# Nanobody substitutions at a surface of a HicB family antitoxin

The surface covered by the nanobody comprised a helix, neighboring strands and adjoining loops of a type II toxin-antitoxin system HicB family antitoxin from a Chloroflexota bacterium. All structures and binding effects described here were computed with a model rather than measured.

Target sequence: MRYTIVLEPEEDEVGGYAVSVPALPGCFSQGRTVDEALAHIREAIALHVGALRRDGERFPPDVTPIVAAVEVEPAEPQPVDATLFVDLDADEVPAGSLPG

Starting nanobody sequence: QVQLQESGGGLVQAGGSLRLSCKASGITFSDYSNTWYRQAPGKERELVALISRKGDELTVDSVKGRFTISRDNVQNTVYLEMNNLKPEDTAVYYCNANNYKLKLHYWGQGTQVTVSS

Predicted structure:
Amino acid sequence: MRYTIVLEPEEDEVGGYAVSVPALPGCFSQGRTVDEALAHIREAIALHVGALRRDGERFPPDVTPIVAAVEVEPAEPQPVDATLFVDLDADEVPAGSLPG
Amino acid sequence: QVQLQESGGGLVQAGGSLRLSCKASGITFSDYSNTWYRQAPGKERELVALISRKGDELTVDSVKGRFTISRDNVQNTVYLEMNNLKPEDTAVYYCNANNYKLKLHYWGQGTQVTVSS
């Protein structure tokens, strides 16, 4: 069987890659090189799939994520108006509504 | 709101034992595959043990014979019993729950295990 994996570079003293499996949430590994990361994720996948097989459950179908890029501009801080200092607590922090 | 809460970590001498617990709210563990992962300083998380939705227990070779995963469906709790602990077992241990069909997974906050020589 075949599962798509995603490798992400890690920032630690030995360097390396964190690996995830889109079709198997919670299946992770790491390795110092791509080859090591692949070996470790094969073991993790084998345990996850082995548990499904022993339960007589279907194997999840593979998931191929789409990778895309967008251009963005940083949001500008809102200027503080002097009249806002005399209003009540006009501190409505726009949670999650700031530009992204 | 789903929460997984690990407990039972601490400092233990090499050769000692600890039992970690992971209690869930907002989900029923028996509907999930449950996993323990650990993360040593400067490393990414690595799988340690898994219990399937139907209760089959699996461990990685490096801890086989020393660590045992189990689940108590009445208490909605997953355990990791760790015996003959070694300094290389020092890490933050994380509980995870997976439902592969629904593509849902949840992490706990972690509990520190420190094994001194």
């Amino acid at each position: 069987m075949r599962y798509t994996i995603v490798l992400e570079p890690e920032e630690d003293e030995v360097g390396g890659y964190a690996v995830s499996v889109p079709a198997l949430p919670g299946c992770f590994s790491q390795g110092r090189t791509v080859d090591e990361a692949l070996a470790h994720i094969r073991e993790a996948i084998a345990l996850h799939v082995g548990a499904l097989r022993r339960d007589g459950e279907r194997f999840p179908p593979d998931v191929t994520p789409i990778v895309a890029a967008v251009e963005v501009e940083p949001a500008e801080p809102q200027p503080v108006d002097a009249t806002l200092f005399v209003d009540l607590d006009a501190d409505e922090v726009p949670a999650g509504s700031l530009p992204g | 709101q789903v929460q997984l809460q690990e407990s039972g970590g601490g400092l233990v001498q090499a050769g000692g034992s600890l039992r970690l617990s992971c209690k869930a709210s907002g989900i029923t563990f028996s509907d999930y595959s449950n996993t323990w992962y650990r993360q040593a300083p400067g490393k990414e998380r690595e799988l340690v043990a898994l219990i399937s939705r139907k209760g089959d227990e699996l461990t990685v070779d490096s801890v086989k014979g020393r660590f045992t995963i189990s689940r108590d469906n009445v208490q909605n709790t997953v355990y990791l019993e760790m015996n003959n602990l070694k300094p290389e077992d020092t890490a933050v241990y994380y509980c995870n729950a997976n439902n592969y069909k629904l593509k849902l997974h949840y992490w706990g906050q972690g509990t520190q295990v420190t094994v001194s020589s």

Residues are numbered sequentially along each chain, not by an antibody scheme. Each design was built on, and compared with, the baseline, meaning the best design up to that point. The first baseline was the starting nanobody, which the model could not place reliably on the target. Substitutions always refer to the binder.

## The CDR2 loop

Design 1, Ser52Leu + Leu58Trp, was predicted to perform worse against the target than the baseline. Both substitutions added hydrophobic bulk to CDR2, but neither molecule had a dependable pose, so contacts could not explain the difference.

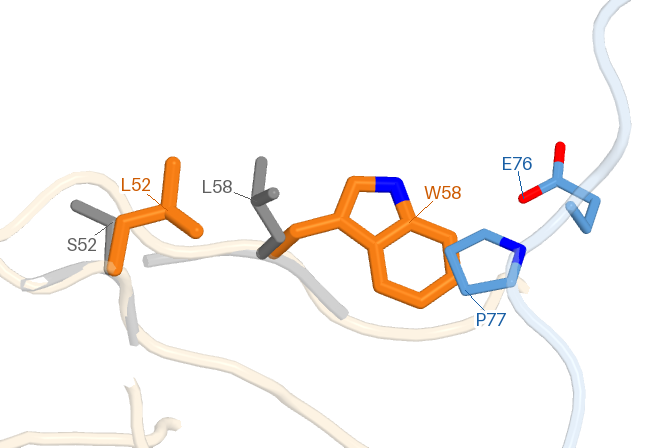
Ser52Leu + Leu58Trp near target Glu76 and Pro77, with the old binder laid onto the new pose (old side chains gray, new ones orange, target residues blue). In every panel, a dashed line is a polar contact in that particular model; only those that persist from model to model count as bonds in the text.

For design 2, Lys54Glu, the computed verdict was improved binding, and it became the baseline. A defined pose emerged, in which binder Glu54 lay against target Asp55 and hydrogen-bonded to it through its own backbone. Two adjacent acids would normally repel, so these contacts did not account for the gain. Removing a positive charge near target Arg54 may have helped.

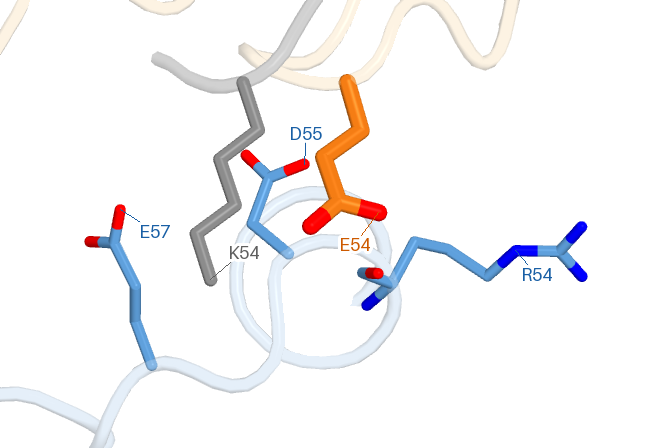
Lys54Glu with target Arg54, Asp55 and Glu57.

Design 3, Arg53Lys + Leu58Gly, likely won on binding in the model and was carried forward. Binder Lys53 kept the arginine's salt bridge to target Glu57 and its backbone hydrogen bond to target Asp55, while losing a bond to the Asp55 backbone. Binder Gly58 only grazed target Leu47, against which the leucine had packed, and binder Tyr100 lost a hydrogen bond to the backbone of target Gly26. Fewer contacts thus accompanied a better result, perhaps through relief of crowding, although neither substitution was isolated.

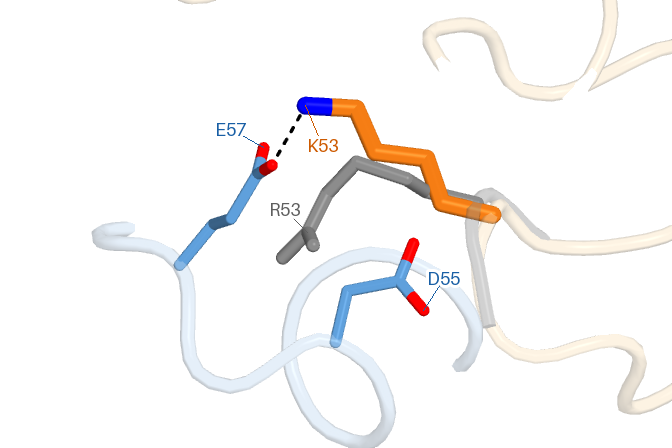
Arg53Lys with target Asp55 and Glu57.

## CDR3 position 100 and the CDR2 flanks

Design 4, Gly58His + Tyr100Phe, had a strongly unfavorable predicted effect on binding. In the baseline, binder Tyr100 nestled among target Leu24, Pro25, Leu52 and Pro60 and hydrogen-bonded to target His48. The variant lacked the tyrosine hydroxyl, placed a ring beside target Leu47 and had no reliable pose. This design could not distinguish the two possible causes.

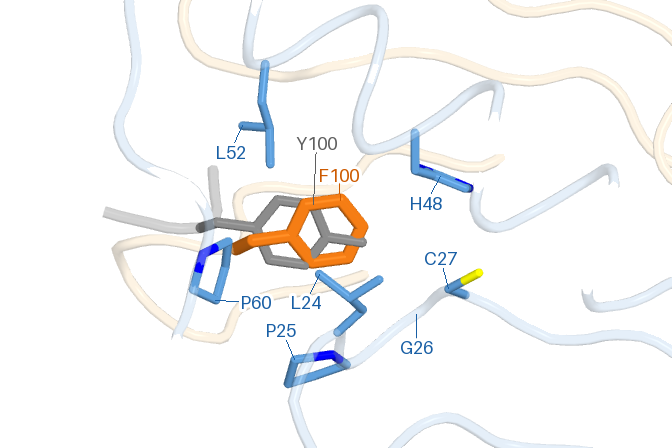
Tyr100Phe with target Leu24, Pro25, His48, Leu52 and Pro60.

Design 5, Glu54Lys + Tyr100Gln, was predicted to perform worse than the baseline. Binder Lys54 kept the contacts with target Asp55 without the like-charge pairing, but it reversed an earlier favorable substitution. Binder Gln100 still reached target Leu52 and Pro60, yet lost Leu24, Pro25 and the bond to His48. A flexible amide probably filled this hydrophobic pocket less well than a ring, though both substitutions may have contributed.

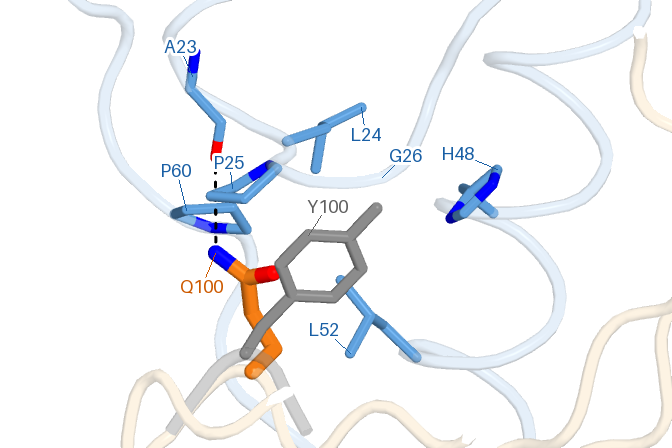
Tyr100Gln with target Leu24, Pro25, His48, Leu52 and Pro60.

For design 6, Ser52Asn + Gly58Arg, the computed verdict was greatly reduced binding. Binder Ser52 had sat against target Ala51 and hydrogen-bonded to target Asp55, while binder Gly58 lay beside target Leu47. With both side chains enlarged, the model no longer settled on a pose, suggesting limited room at one or both sites.

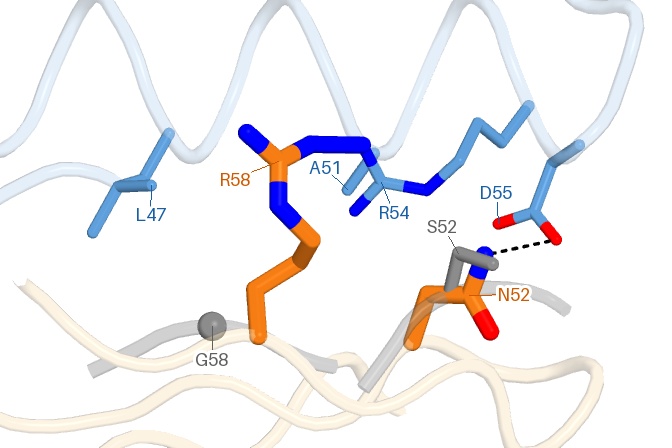
Ser52Asn + Gly58Arg with target Leu47, Ala51, Arg54 and Asp55.

Design 7, Leu50Phe + Tyr100Arg, likely lost on binding by a wide margin, according to the model. Binder Leu50 had packed against target Leu47 and His48, and the variant could not be placed with confidence. Phenylalanine may have been too bulky against the helix, or arginine too polar for the pocket around position 100.

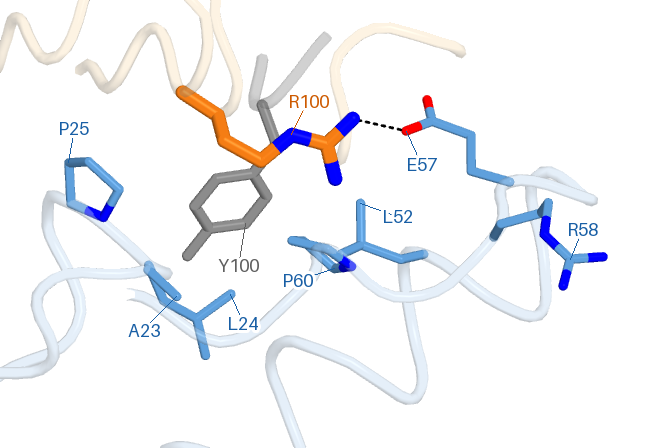
Tyr100Arg with target Leu24, Pro25, Leu52 and Pro60.

## Contacts along the target helix

Design 8, Asp56Ser, had an unfavorable predicted effect on binding. Binder Ser56 touched target Arg54, as the aspartate had. Elsewhere, binder Leu47 gained contact with target Leu47, but binder Glu46 lost its hydrogen bond to target Gln30 and binder Tyr100 lost contact with target Pro25. The cost may have come from this wider shift, since the local contact was unchanged.

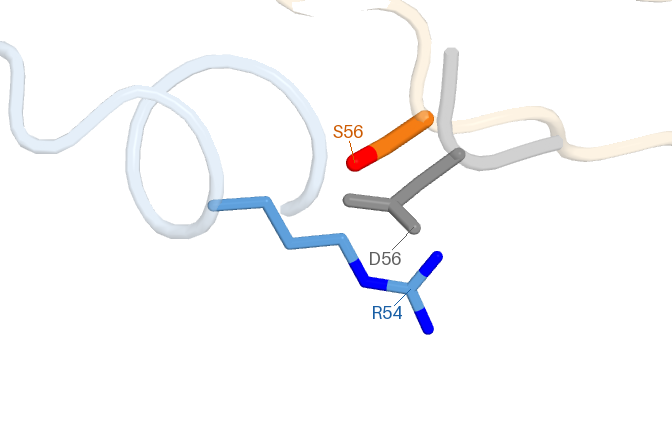
Asp56Ser with target Arg54.

Design 9, Leu50Met, was predicted to perform worse than the baseline. Binder Met50 retained the packing on target Leu47 and His48 and extended it to target Ala51. The added contact did not explain the loss, although ordering a flexible methionine can carry a cost.

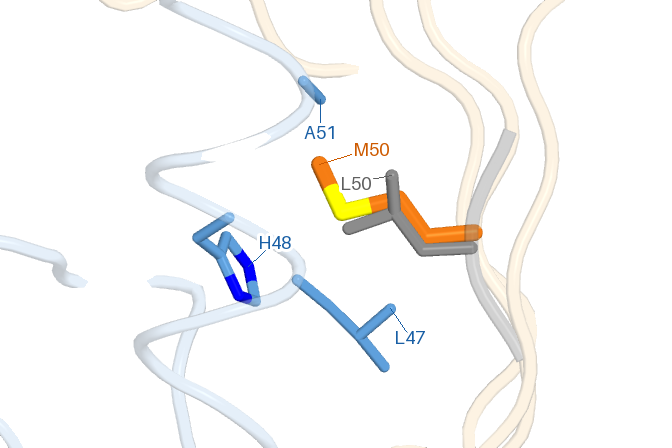
Leu50Met with target Leu47, His48 and Ala51.

For design 10, Leu50Ile, the computed verdict was improved binding, making it the new baseline. Binder Ile50 reached the same three target residues as methionine had, and binder Leu47 also came against target Leu47. The contrast suggested that shape mattered here, with a stiffer, β-branched side chain fitting the helix face better.

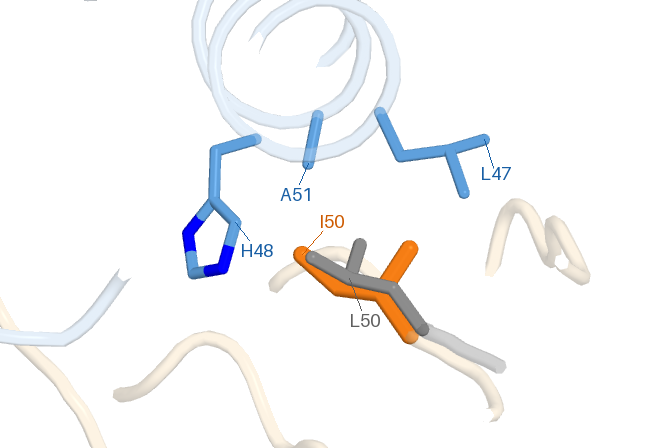
Leu50Ile with target Leu47, His48 and Ala51.

Design 11, Asp56Glu, likely tied on binding in the model and was not retained. Binder Asp56 now formed a salt bridge with target Arg54, which glutamate preserved. Binder Ser52 gained packing on that arginine, binder Glu54 gained a salt bridge to it, and binder Tyr100 regained its bond to target Gly26. Binder His105, however, lost contact with target Pro25, and the changes apparently balanced.

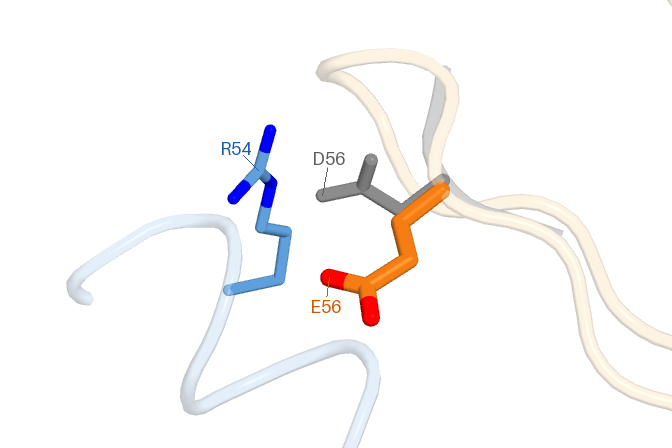
Asp56Glu with target Arg54.

## The CDR3 periphery and the CDR2 rim

Design 12, Leu104Glu, had a neutral predicted effect on binding, leaving the baseline unchanged. Neither side chain at this CDR3 position made lasting contact with the target, consistent with its tolerance of a switch from hydrophobic to charged.

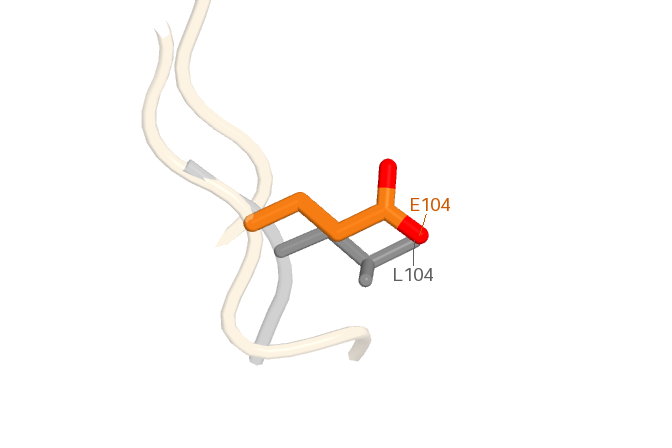
Leu104Glu, with no target residue close enough to be drawn.

Design 13, Asp56Gln + Lys103Asp, was predicted to perform better than the baseline and replaced it. Binder Gln56 still packed on target Arg54 but gave up the salt bridge. Binder Glu54 took over that bridge, and both it and binder Ser52 gained packing on the arginine. Binder Asp103 brushed target Pro25, whereas the lysine had made no persistent contact. An acid was therefore not required at position 56, but the gain could not be assigned to either substitution.

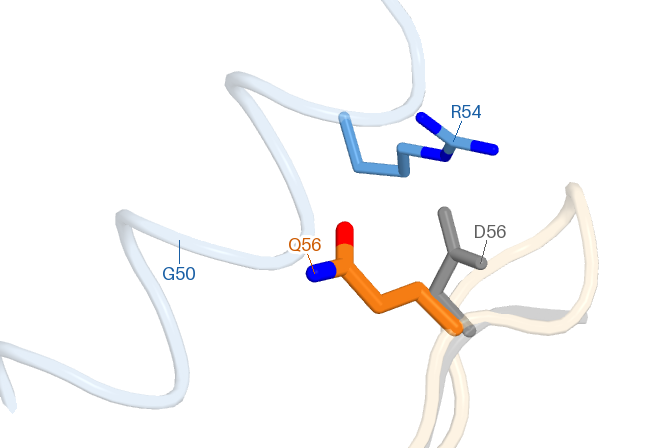
Asp56Gln with target Gly50 and Arg54.

For design 14, His105Asp, the computed verdict was essentially unchanged binding, and histidine was kept. Packing on target Pro25 gave way to a marginal contact with target Gly26. In the framework, binder Lys43 exchanged a salt bridge with target Asp12 for packing on target Gln30. These peripheral contacts appeared to matter little, or to offset one another.

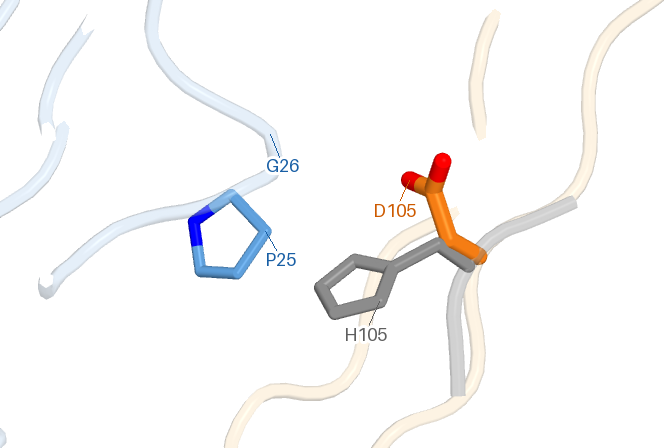
His105Asp with target Pro25 and Gly26.

## The helix face and the adjoining pocket

Design 15, Gly58Val, likely lost heavily on binding in the model. Binder Val58 packed on target Leu47, but binder Ile50 lost target Ala51, binder Glu46 lost target Ser29, and binder Lys43 lost its salt bridge to target Asp12. Even this modest side chain seemed to shift the binder out of its seat. Leucine had allowed a pose here earlier, so valine's branching close to the backbone may have mattered as well as its size.

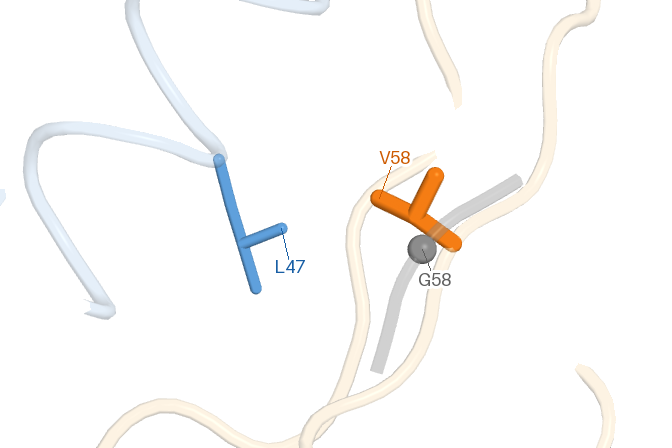
Gly58Val with target Leu47.

Design 16, Ile50Asn + Ser52Gly, had a strongly unfavorable predicted effect on binding. It put a polar amide in place of the binder isoleucine that covered target Leu47, His48 and Ala51, and removed the serine hydroxyl that could bond to target Asp55. No trustworthy pose remained, and either loss could have been responsible.

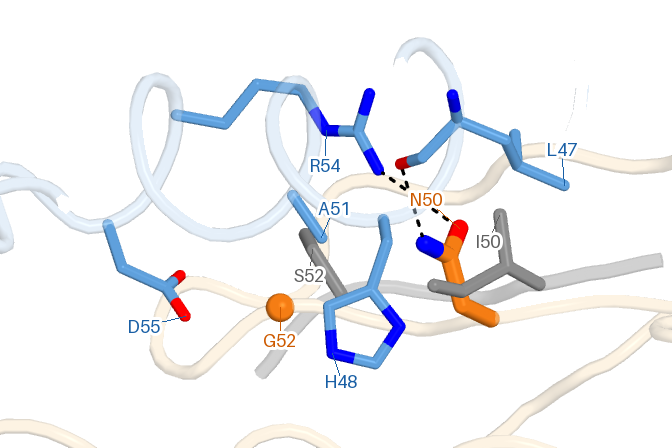
Ile50Asn + Ser52Gly with target Leu47, His48, Ala51, Arg54 and Asp55.

Design 17, Asn99Ser + Tyr100Phe, was predicted to perform better than the baseline and was adopted. Binder position 99 made no sustained target contact in either form. Binder Phe100 gave up the tyrosine's hydrogen bonds to target Gly26 and His48, but kept all four hydrophobic partners and packed on His48. Binder His105 gained a hydrogen bond to the backbone of target Pro25. The hydroxyl thus appeared dispensable, pointing to Gly58His as the likelier problem in design 4, although an indirect benefit from Asn99Ser remained possible.

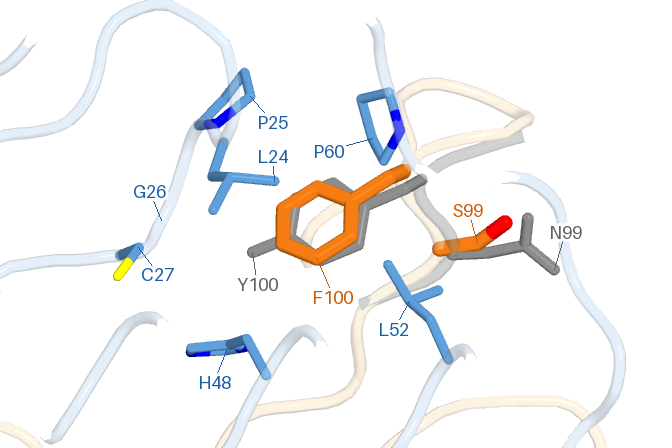
Asn99Ser + Tyr100Phe with target Leu24, Pro25, His48, Leu52 and Pro60.

For design 18, Ser52Lys + Glu54Lys, the computed verdict was sharply reduced binding. The pose became uncertain once binder Ser52, with its hydrogen bond to target Asp55, and binder Glu54, with its salt bridge to target Arg54, were replaced. Two lysines beside that arginine plausibly caused repulsion, and the one at position 52 may also have been too large.

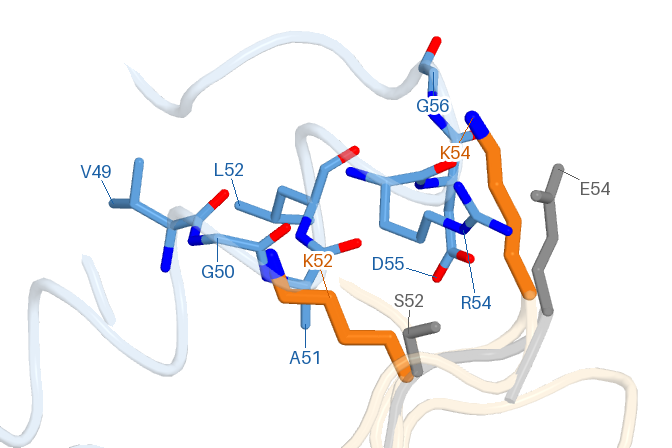
Ser52Lys + Glu54Lys laid onto the earlier design's pose, with target Ala51, Arg54 and Asp55.

Design 19, Ile50Val + Lys53Arg, likely tied on binding in the model and was not retained. The shorter binder Val50 kept target Leu47 but lost His48 and Ala51. Binder Arg53 kept the salt bridge to target Glu57 and added both a salt bridge to target Asp55 and a hydrogen bond to its backbone. The polar gains may have compensated for the lost packing.

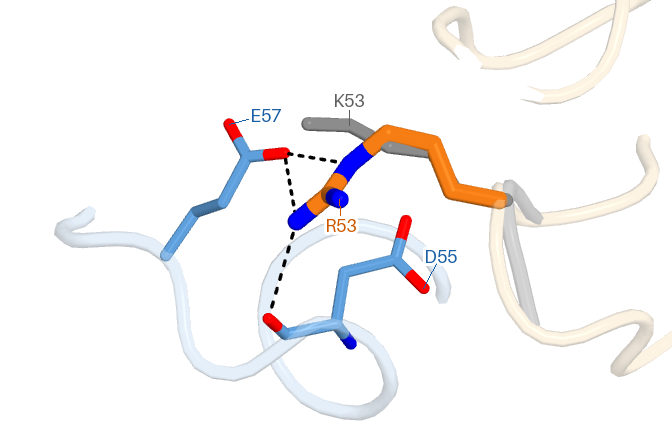
Lys53Arg with target Asp55 and Glu57.

## The complete interface

Design 17 was the best overall, with far better predicted binding than the starting nanobody and a confidently modelled interface. It carried Leu50Ile + Arg53Lys + Lys54Glu + Asp56Gln + Leu58Gly + Asn99Ser + Tyr100Phe + Lys103Asp.

Its sequence was: QVQLQESGGGLVQAGGSLRLSCKASGITFSDYSNTWYRQAPGKERELVAIISKEGQEGTVDSVKGRFTISRDNVQNTVYLEMNNLKPEDTAVYYCNANSFKLDLHYWGQGTQVTVSS

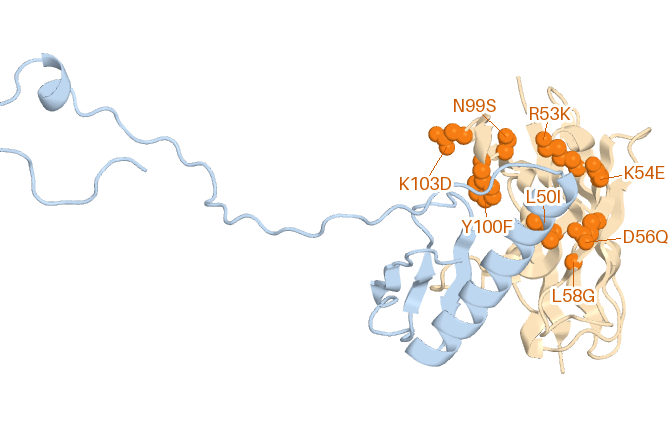
The whole final complex, with the target pale blue, the binder pale orange and side chains that differ from the start as orange spheres.

The framework supplied much of the modelled interface, although no substitution tested it. Binder Tyr37, Glu44, Arg45 and Trp107 surrounded target Phe28, and binder Tyr37 hydrogen-bonded to target His48. Binder Arg45 paired with target Ser29 through their backbones, while binder Leu47, Val60 and Asp61 rested on the helix.

Within the binder's loops, the predictions favored two hydrophobic anchors: a branched aliphatic residue at position 50, preferably isoleucine, against target Leu47, His48 and Ala51, and an aromatic ring at position 100 among target Leu24, Pro25, Leu52 and Pro60. At the charged end of the target helix, they favored a small hydrogen-bonding serine at binder position 52 for target Asp55, lysine or arginine at 53 for target Glu57, and glutamate at 54 for target Arg54. Glutamine or an acid suited binder position 56, glycine suited 58, and positions 104 and 105 tolerated acids.

The predictions disfavored valine at binder position 58, methionine at 50, serine at 56 and lysine at 54. On the weaker evidence of paired substitutions, they also disfavored large residues at 58, any tested replacement of Ser52, phenylalanine or asparagine at 50, and glutamine or arginine at 100. Additional contacts did not reliably improve predicted binding, and side chains were best judged by their effect on the whole interface.